# Fitting an antibody to a charged helix on a GNAT acetyltransferase

How does an antibody grip a surface that mixes aromatic rings with charges of both signs? On this GNAT family acetyltransferase from Bacillaceae, one helix displays phenylalanines among glutamates, an arginine and a lysine, with the N-terminal strand alongside. A binder must cover the rings while giving the charged groups either a partner or access to water.

Every structure and every change in binding here comes from prediction, not measurement.

Target sequence: MNYSTASLKGEDLVSCVELFRTIFQSAPWLESWSVPAVEERLRDLMNTPKSFGLALYAEGKMIGFTIGNSRRTSGGWNFYIAEFCIDNRLQGRGAGSFLMRSLEEFLEEKGVSSINLLTSHAGDAADFYIKNGFVEKENRIVMVKQT

Starting antibody Fv: VH: QVQLQQSDAELVKPGASVKISCKASGYTFSSKFYHWAKQKPEQGLEWIGYIDAYSGITKYNEKFKGKATLTADKSSSTAYMQLNSLTSEDSAVYFCKRGNVLHWGQGTTLTVSS VL: DIQMTQSPASLSVSVGETVTITCRASENIQIWLAWYQQKQGKSPQLLVYAASTLKDGVPSRFSGSGSGTQYSLKINSLQSEDFGSYYCQHYTSPPVTFGGGTRLEIK

Computed backbone of the complex, before any changes:
């Protein structure tokens, strides 16, 4: 499979919305997303300060994307991956790892020294990130309060 | 600590092929992208393409499709560019790079002359 | 692809003068622009990255500025070793591209 990446742009929003909904409404996620809600989320991410994103293509078709933003820390820049989406039919075929390596190339040269994200144990998501060099931060927890 | 050592200058005849090497020293060869650029004398730089050394996936500038072929050999930590069907327009200095900005090879001069 | 338009194509100036070279991108590249100096027969040498960050060891007479689509490299009080060619390059996202170059010559 011959993959390529390109800068994620506002004109890509429709494709990203469709792909996002397809992925996150399917197992293991089973989330309910309206088109307007996904569109709002992705547009907000694109408009976040120091946002950066890549679209992933195979044979001229977008099959994935990632988007996040750089955040200043005491020791440099941290990049938070807000979304990392690969077409379900192409998972396990190196597409996600290629998108990750492509992202890392640009982040290194932008001065980013660390990358973080939130993921779940559902499906293969955590295993994918571990394979790509991520480690679990055991000294951090996510705290939630319902309002 | 990444260093990129390119092969020596080449003098070749029109119609021939040439393969330029770019040996990386350092511990990161197979996790990186290697880019190639062309520079004709006293002129600007043109991006030729890249190879992902991990997967072998390539991308080419449309101008160089069919002209350039990029490969990588993980065992020798070496990226290669082959140029086919050489003409005088291919006479240039060719650079390999690790990534987009930070690490450049010393350049390989190619002269295509009858 | 993002096009980089660099100007001027050449300059003839004297030692001690101040020079500004500009680069315009065809779309927003935020700040992900690099400047290179190239001496004849050598590979390009990075001067500035992220639009305004000087690489270690580069003299302070060099400075970069800009954001969005407009960028500049300024050389204050030119020295004899500053003559050569200068290039900009964006590295916002693939594919990366270069400006056409500026040849800086002694008057």
């Amino acid at each position: 499979m011959n993959y390529s990446t390109a800068s994620l742009k506002g004109e890509d929003l429709v494709s990203c919305v469709e792909l996002f909904r397809t992925i996150f409404q399917s197992a293991p996620w089973l989330e309910s997303w309206s088109v307007p809600a996904v569109e709002e989320r992705l547009r907000d991410l694109m408009n976040t300060p120091k946002s950066f994103g890549l679209a992933l293509y195979a044979e001229g078709k977008m099959i994935g994307f990632t988007i996040g933003n750089s955040r200043r820390t005491s020791g440099g820049w941290n990049f938070y991956i807000a979304e990392f989406c690969i077409d379900n039919r192409l998972q396990g075929r190196g597409a996600g790892s290629f998108l990750m390596r492509s992202l890392e190339e640009f982040l290194e040269e932008k001065g980013v020294s660390s990358i973080n994200l939130l993921t779940s144990h559902a499906g293969d998501a955590a295993d994918f990130y571990i394979k790509n060099g991520f480690v679990e931060k055991e000294n951090r927890i996510v705290m939630v309060k319902q309002t | 600590q990444v260093q990129l050592q390119q092969s020596d200058a080449e003098l070749v005849k029109p119609g021939a092929s040439v393969k330029i090497s770019c040996k990386a020293s350092g511990y990161t060869f197979s996790s990186k992208f290697y880019h190639w650029a062309k520079q004709k004398p006293e002129q600007g730089l043109e991006w030729i393409g890249y190879i992902d050394a991990y997967s072998g996936i390539t991308k080419y500038n449309e101008k160089f499709k069919g002209k350039a072929t990029l490969t990588a050999d993980k065992s020798s930590s070496t990226a290669y560019m082959q140029l086919n069907s050489l003409t005088s327009e291919d006479s240039a200095v060719y650079f390999c790079k690790r990534g987009n900005v930070l690490h450049w090879g010393q350049g390989t001069t190619l002269t295509v002359s009858s | 692809d993002i096009q980089m338009t660099q100007s001027p194509a050449s300059l003839s100036v004297s030692v001690g003068e101040t020079v500004t070279i500009t680069c315009r991108a065809s779309e927003n590249i935020q700040i992900w622009l690099a400047w290179y100096q190239q001496k004849q027969g050598k590979s390009p040498q990075l001067l500035v990255y992220a639009a305004s960050t000087l690489k270690d060891g580069v003299p302070s007479r060099f400075s970069g500025s800009g954001s969005g689509t407009q960028y500049s490299l300024k050389i204050n009080s030119l020295q004899s070793e500053d003559f050569g060619s200068y290039y900009c390059q964006h590295y916002t996202s693939p594919p990366v591209t270069f400006g056409g170059g500026t040849r800086l010559e002694i008057k």

Numbering is sequential along each chain. Antibody residues carry the prefix VH or VL, and residues without a prefix belong to the target.

At the start, VH F33 lies against F98, R101, S102 and E105, with VH Y50 and VH I57 also covering F98. Salt bridges join VH D52 to R101, VH K32 and VH R98 to E108, and VL E27 to K9. CDR-H3 hydrogen-bonds to E109. Each mutant is compared with the reference, the best design so far, which is initially this one.

## VH Y54->K and VL V96->Y

This mutant ranks far lower than the reference. VH Y54, in CDR-H2, originally rests against R101, while VL V96, in CDR-L3, has no lasting contact. The mutant cannot be placed reliably on the target, so its contacts are unknown. Lysine beside arginine may be repulsive, but the added tyrosine could also be responsible.

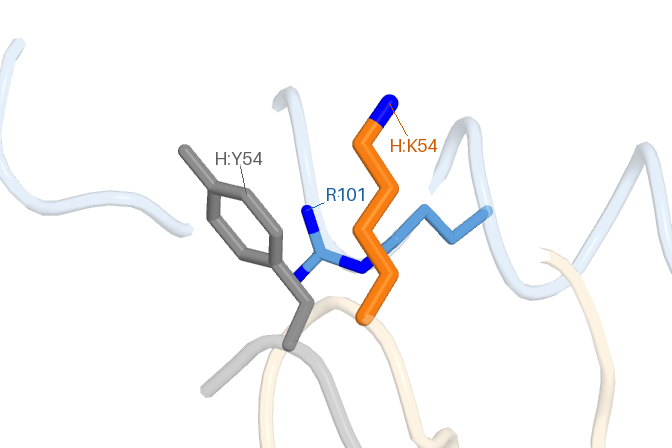
VH Y54->K near target R101, with the mutant overlaid on the reference pose; close-ups show old side chains in gray, new ones in orange and target residues in blue. Dashes in these pictures mark polar contacts in a single prediction; the text follows the consensus of the predictions, so the two can differ.

## VH Y54->T and VL E27->I

Predicted affinity is lower with this pair. Threonine still meets R101, though it offers less surface than a ring. In CDR-L1, isoleucine gives up the glutamate's salt bridge and only grazes K9. Either loss could contribute, and the starting design remains the reference.

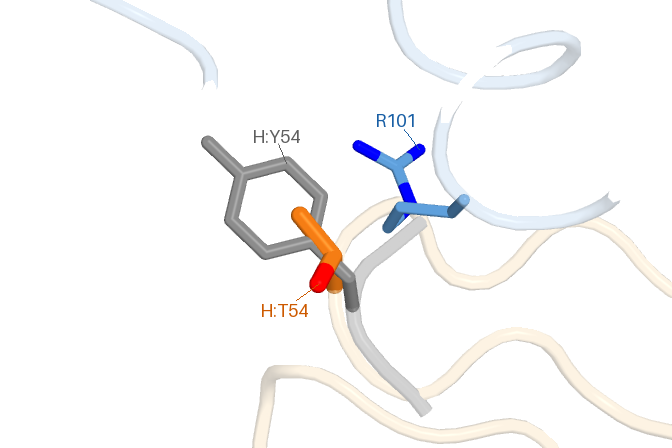
VH Y54->T beside target R101.

## VH Y54->E, VH V101->I and VL T92->Q

Together these substitutions give a predicted gain. VH E54 keeps the contact with R101, and its negative charge plausibly suits the arginine, although no salt bridge is modelled. VH I101, in CDR-H3, preserves valine's contact and backbone hydrogen bond with E109.

In CDR-L3, VL T92 only brushes F106, whereas VL Q92 hydrogen-bonds through its backbone to K110. Elsewhere, VH K59 gains a hydrogen bond to the T5 backbone and VL P94 meets A6. The credit cannot be divided, and all three substitutions enter the reference.

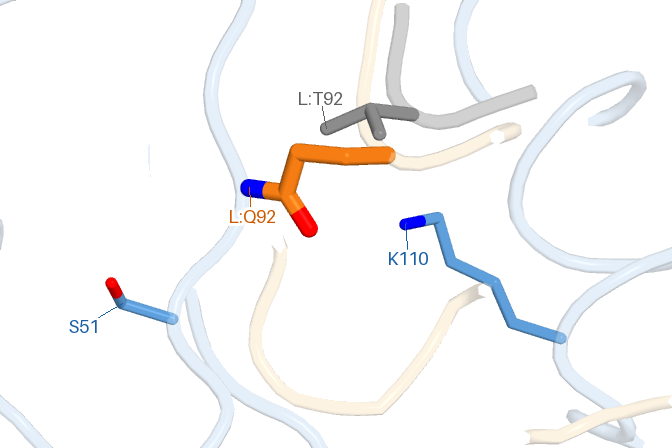
VL T92->Q with target S51 and K110.

## VL Y49->F and VL V96->F

The double substitution is computed to be favorable. Framework position VL 49 goes from no persistent contact to a glancing one with E109. VL V96 touches F106 in the current reference, but its replacement has no stable target contact.

These local changes do not explain the gain, which may instead come from an accompanying shift in pose. VL N28 now hydrogen-bonds through its backbone to K9, VL Q30 bonds to the L8 backbone, and VH K59 lies against S4. Hydrogen bonds are lost from VH H35 to E105, VH K59 to T5 and VH I101 to E109. Both phenylalanines are carried forward.

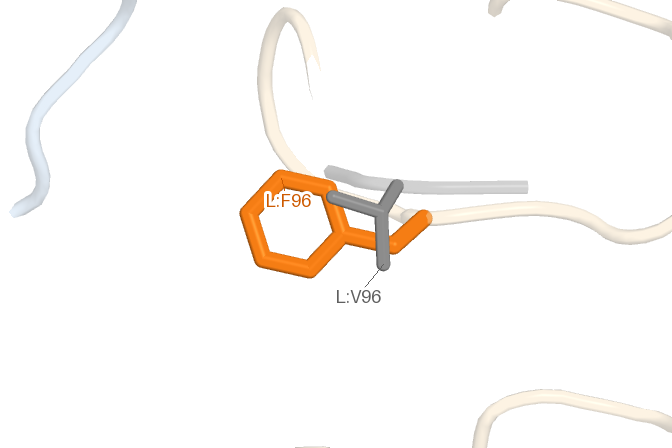
VL V96->F, with the old binder overlaid on the new pose and no target residue near enough to draw.

## VH D52->L, VL Q30->F and VL S93->Q

This combination is expected to hurt substantially. VH L52 still covers F98 and R101 but cannot form aspartate's salt bridge. VL F30 stays against K9 without the hydrogen bond to L8. In CDR-L3, VL Q93 trades serine's close fit against A6 for faint contacts with T5, A6 and K9.

VH N100 also lets go of E109, and VL N28 loses its bond to K9. Removing so many polar links is a likely cause, and the reference stands.

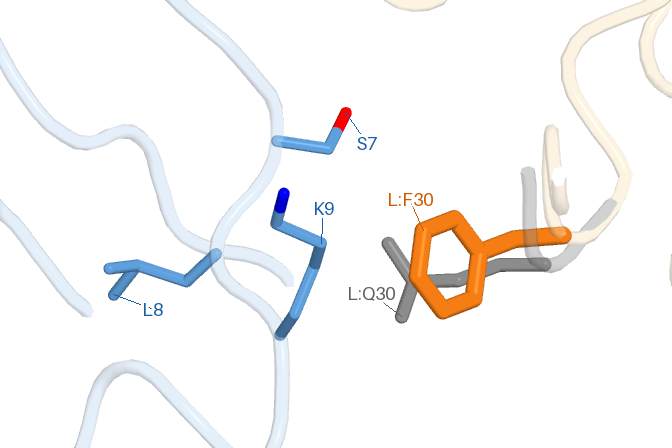
VL Q30->F alongside target S7, L8 and K9.

## VH Y50->F, VH I101->L and VL S93->Y

The result is a large predicted loss. In the reference, VH Y50 in CDR-H2 now only skims Y3, S4, T5 and F98, while VH I101 contacts E109 and VL S93 contacts A6. No trustworthy pose emerges for the mutant. Tyrosine may be too large for the space beside A6, though the two conservative substitutions cannot be cleared.

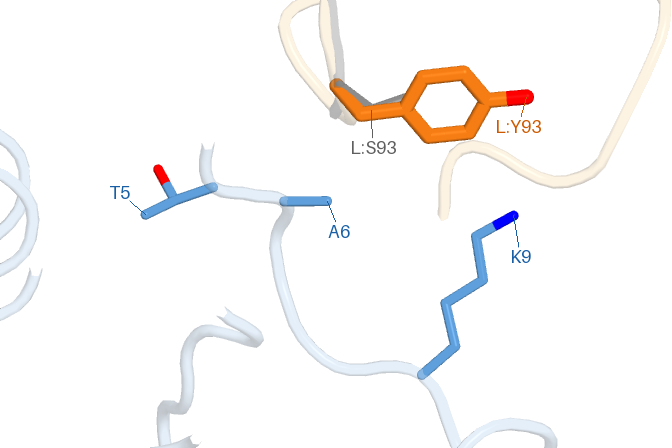
VL S93->Y near target T5, A6 and K9, with the mutant overlaid on the reference pose.

## VH E54->G, VH S55->N and VL F49->Y

This mutant ranks well below the reference. Glycine removes the side chain that meets R101, and asparagine replaces a neighboring serine at the fringe of F98 and R101. VL Y49 restores the original hydroxyl near E109. The placement is too uncertain to read new contacts, but a looser CDR-H2 with less hold on R101 is one possible explanation.

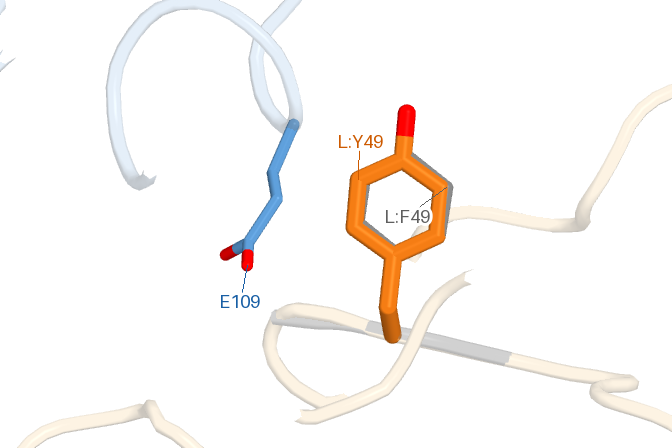
VL F49->Y near target E109, with the mutant overlaid on the reference pose.

## VH F33->Y and VL Q30->W

These two are computed to be strongly unfavorable, and the antibody adopts a different pose. VH F33, in CDR-H1, spans F98, R101, S102 and E105, but the tyrosine retains only E105. VL W30 leaves L8 and K9 for T48, P49, K50 and S51, hydrogen-bonding to the S51 backbone.

A hydroxyl in a snug helix contact or a bulky indole by the strand could each displace the binder. The new contacts apparently do not repay those lost.

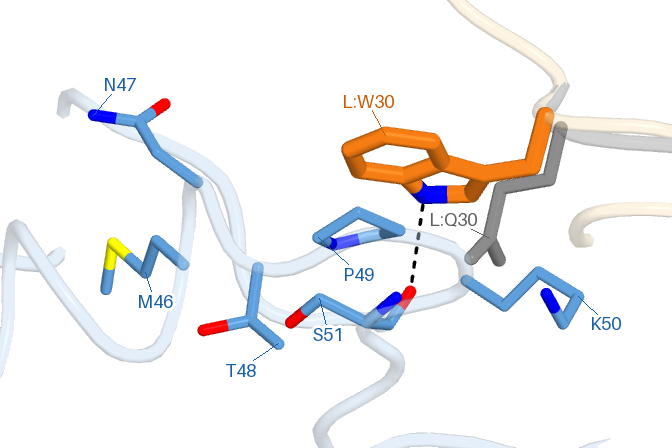
VL Q30->W with target M46 through S51, with the old binder overlaid on the new pose.

## VL Q92->L and VL S93->T

Predicted affinity falls sharply. Since the shift in pose, VL Q92 has lain against S7 and K9, bonding to the S7 backbone through both its own backbone and its side chain. Leucine keeps contact and a backbone hydrogen bond with S7 but has no amide to offer. VL T93 still meets A6.

Hydrogen bonds from VH H35 to E105 and VH I101 to E109 return, as does contact between VL W32 and K110. However, VH N100 releases E109 and VL N28 loses its bond to K9. The glutamine may help hold the more favorable arrangement, so far as a double substitution can show.

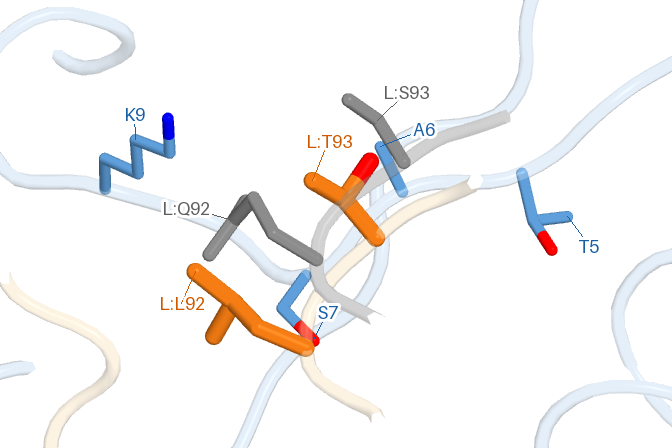
VL Q92->L and VL S93->T with target T5, A6, S7 and K9.

## VH K32->H, VH I57->F and VL Q92->E

This trio ranks much lower, and its pose is unresolved. In the reference, VH K32 in CDR-H1 pairs with E108, VH I57 in CDR-H2 fits against Y3 and F98, and VL Q92 bonds to S7. Mostly neutral histidine is a poor substitute in a salt bridge, phenylalanine needs more room, and glutamate cannot donate a side-chain hydrogen bond. Any of these could matter.

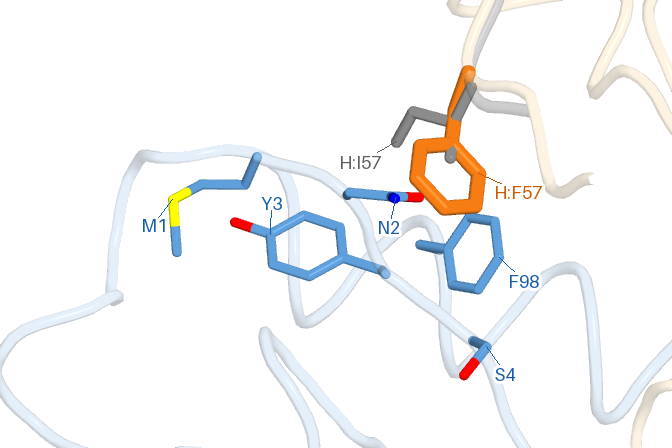
VH I57->F near target M1, N2, Y3, S4 and F98, with the mutant overlaid on the reference pose.

## VH K59->F, VL Q30->S and VL S52->D

These substitutions are expected to help. VH F59, in CDR-H2, lies against S4 as lysine does. VL S30 gives up the hydrogen bond to L8 and keeps only slight contact with K9. VL 52, in CDR-L2, stays clear of the target before and after.

The contacts do not account for the gain, but they suggest that the L8 bond is dispensable. This mutant becomes the reference.

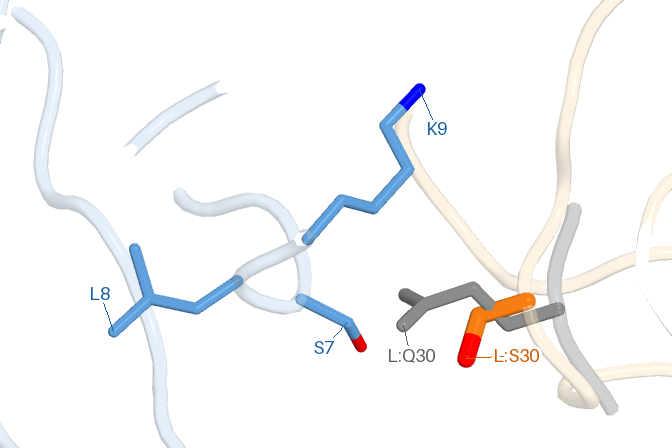
VL Q30->S alongside target S7, L8 and K9.

## VL S30->G, VL Y91->L and VL S93->D

A large loss is predicted for this set. Glycine drops the slight contact with K9. In CDR-L3, VL Y91 rests on F106, whereas leucine meets E109 instead. VL D93 keeps A6 and adds hydrogen bonds to S7 and a salt bridge to K9.

Other gains link VH H35 to E105, VL W32 to K110 and the VL Q92 backbone to S7. Against these, VH R98 loses a salt bridge to E105, VH L102 leaves E109, and VL N28 loses its bond to K9. Attractive new bonds seem unable to offset the lost aromatic contact and the wider rearrangement.

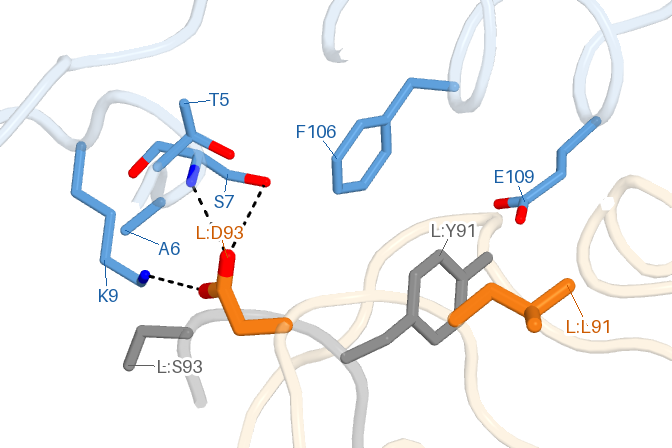
VL S93->D and VL Y91->L with target T5, A6, S7, K9, F106 and E109.

## VH G99->H, VL Q92->Y and VL S93->I

The mutant is computed to be highly unfavorable, with no dependable placement. VH G99, in CDR-H3, sits just within reach of E105 and E109, where a ring may not fit. Tyrosine removes the amide that bonds to S7, and isoleucine adds bulk beside A6. Crowding is plausible but unconfirmed.

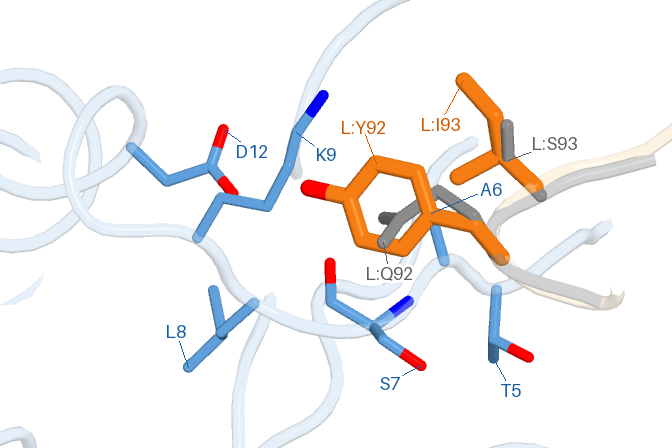
VL Q92->Y and VL S93->I near target T5 through K9 and D12, with the mutant overlaid on the reference pose.

## VH F33->H, VH I57->L and VH G99->Y

Predicted affinity is far lower, and the pose changes. VH H33 keeps E105 and hydrogen-bonds to E109, but abandons F98, R101 and S102. VH L57 retains F98 and loses Y3. VH Y99 lies against E108, in place of glycine's marginal contacts with E105 and E109. As with tyrosine, a more polar ring at VH 33 accompanies departure from the F98 patch, although neither is tested alone.

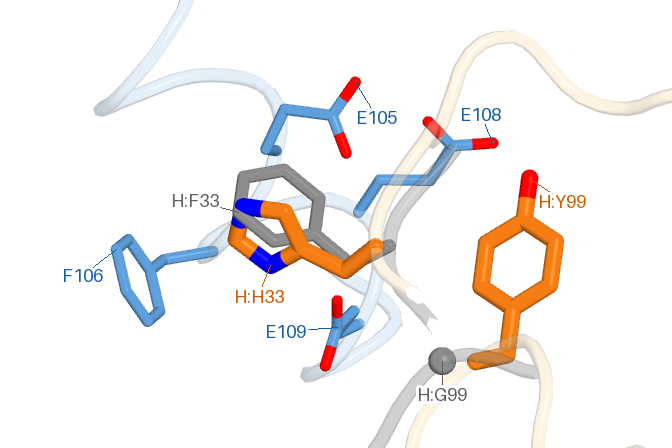
VH F33->H and VH G99->Y with target E105, F106, E108 and E109, with the old binder overlaid on the new pose.

## What this target wants from a binder

The best design carries VH Y54->E, K59->F and V101->I, with VL Q30->S, Y49->F, S52->D, T92->Q and V96->F. It ranks far higher than the start, and its interface is predicted with confidence.

Final sequence: VH: QVQLQQSDAELVKPGASVKISCKASGYTFSSKFYHWAKQKPEQGLEWIGYIDAESGITFYNEKFKGKATLTADKSSSTAYMQLNSLTSEDSAVYFCKRGNILHWGQGTTLTVSS VL: DIQMTQSPASLSVSVGETVTITCRASENISIWLAWYQQKQGKSPQLLVFAADTLKDGVPSRFSGSGSGTQYSLKINSLQSEDFGSYYCQHYQSPPFTFGGGTRLEIK

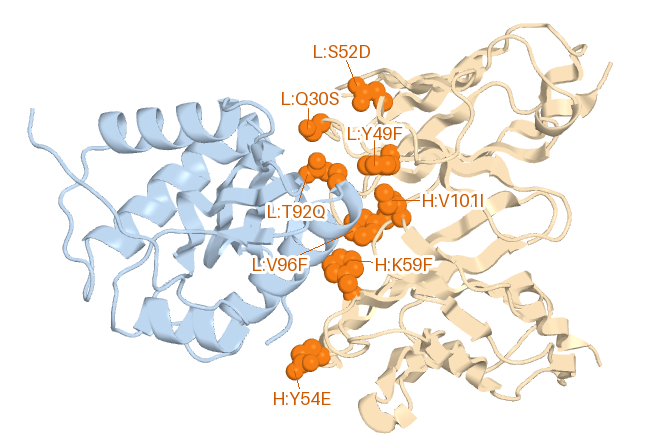
The final complex, with the target in pale blue, the binder in pale orange and side chains that differ from the start as orange spheres.

Because substitutions come in groups, preferences at single positions are inferences. On the helix, the predictions favor nonpolar cover for F98 from VH F33 and VH I57, and aromatic cover for F106 from VL W32 and VL Y91. They favor complementary charges around these patches: VH D52 and VH E54 by R101, VH K32 by E108, and VH R98 by E105 and E108. E109 takes hydrogen bonds from VH N100 and nonpolar contact from VH I101 and VH L102.

Along the N-terminal segment, they favor glutamine at VL 92 bonding to the S7 backbone, a backbone bond from VL N28 to K9, and small serines at VL 30 and VL 93. They disfavor mutants that put lysine near R101, polar rings at VH 33, or bulk at VH 99, VL 30 or VL 93, as well as those that give up established salt bridges.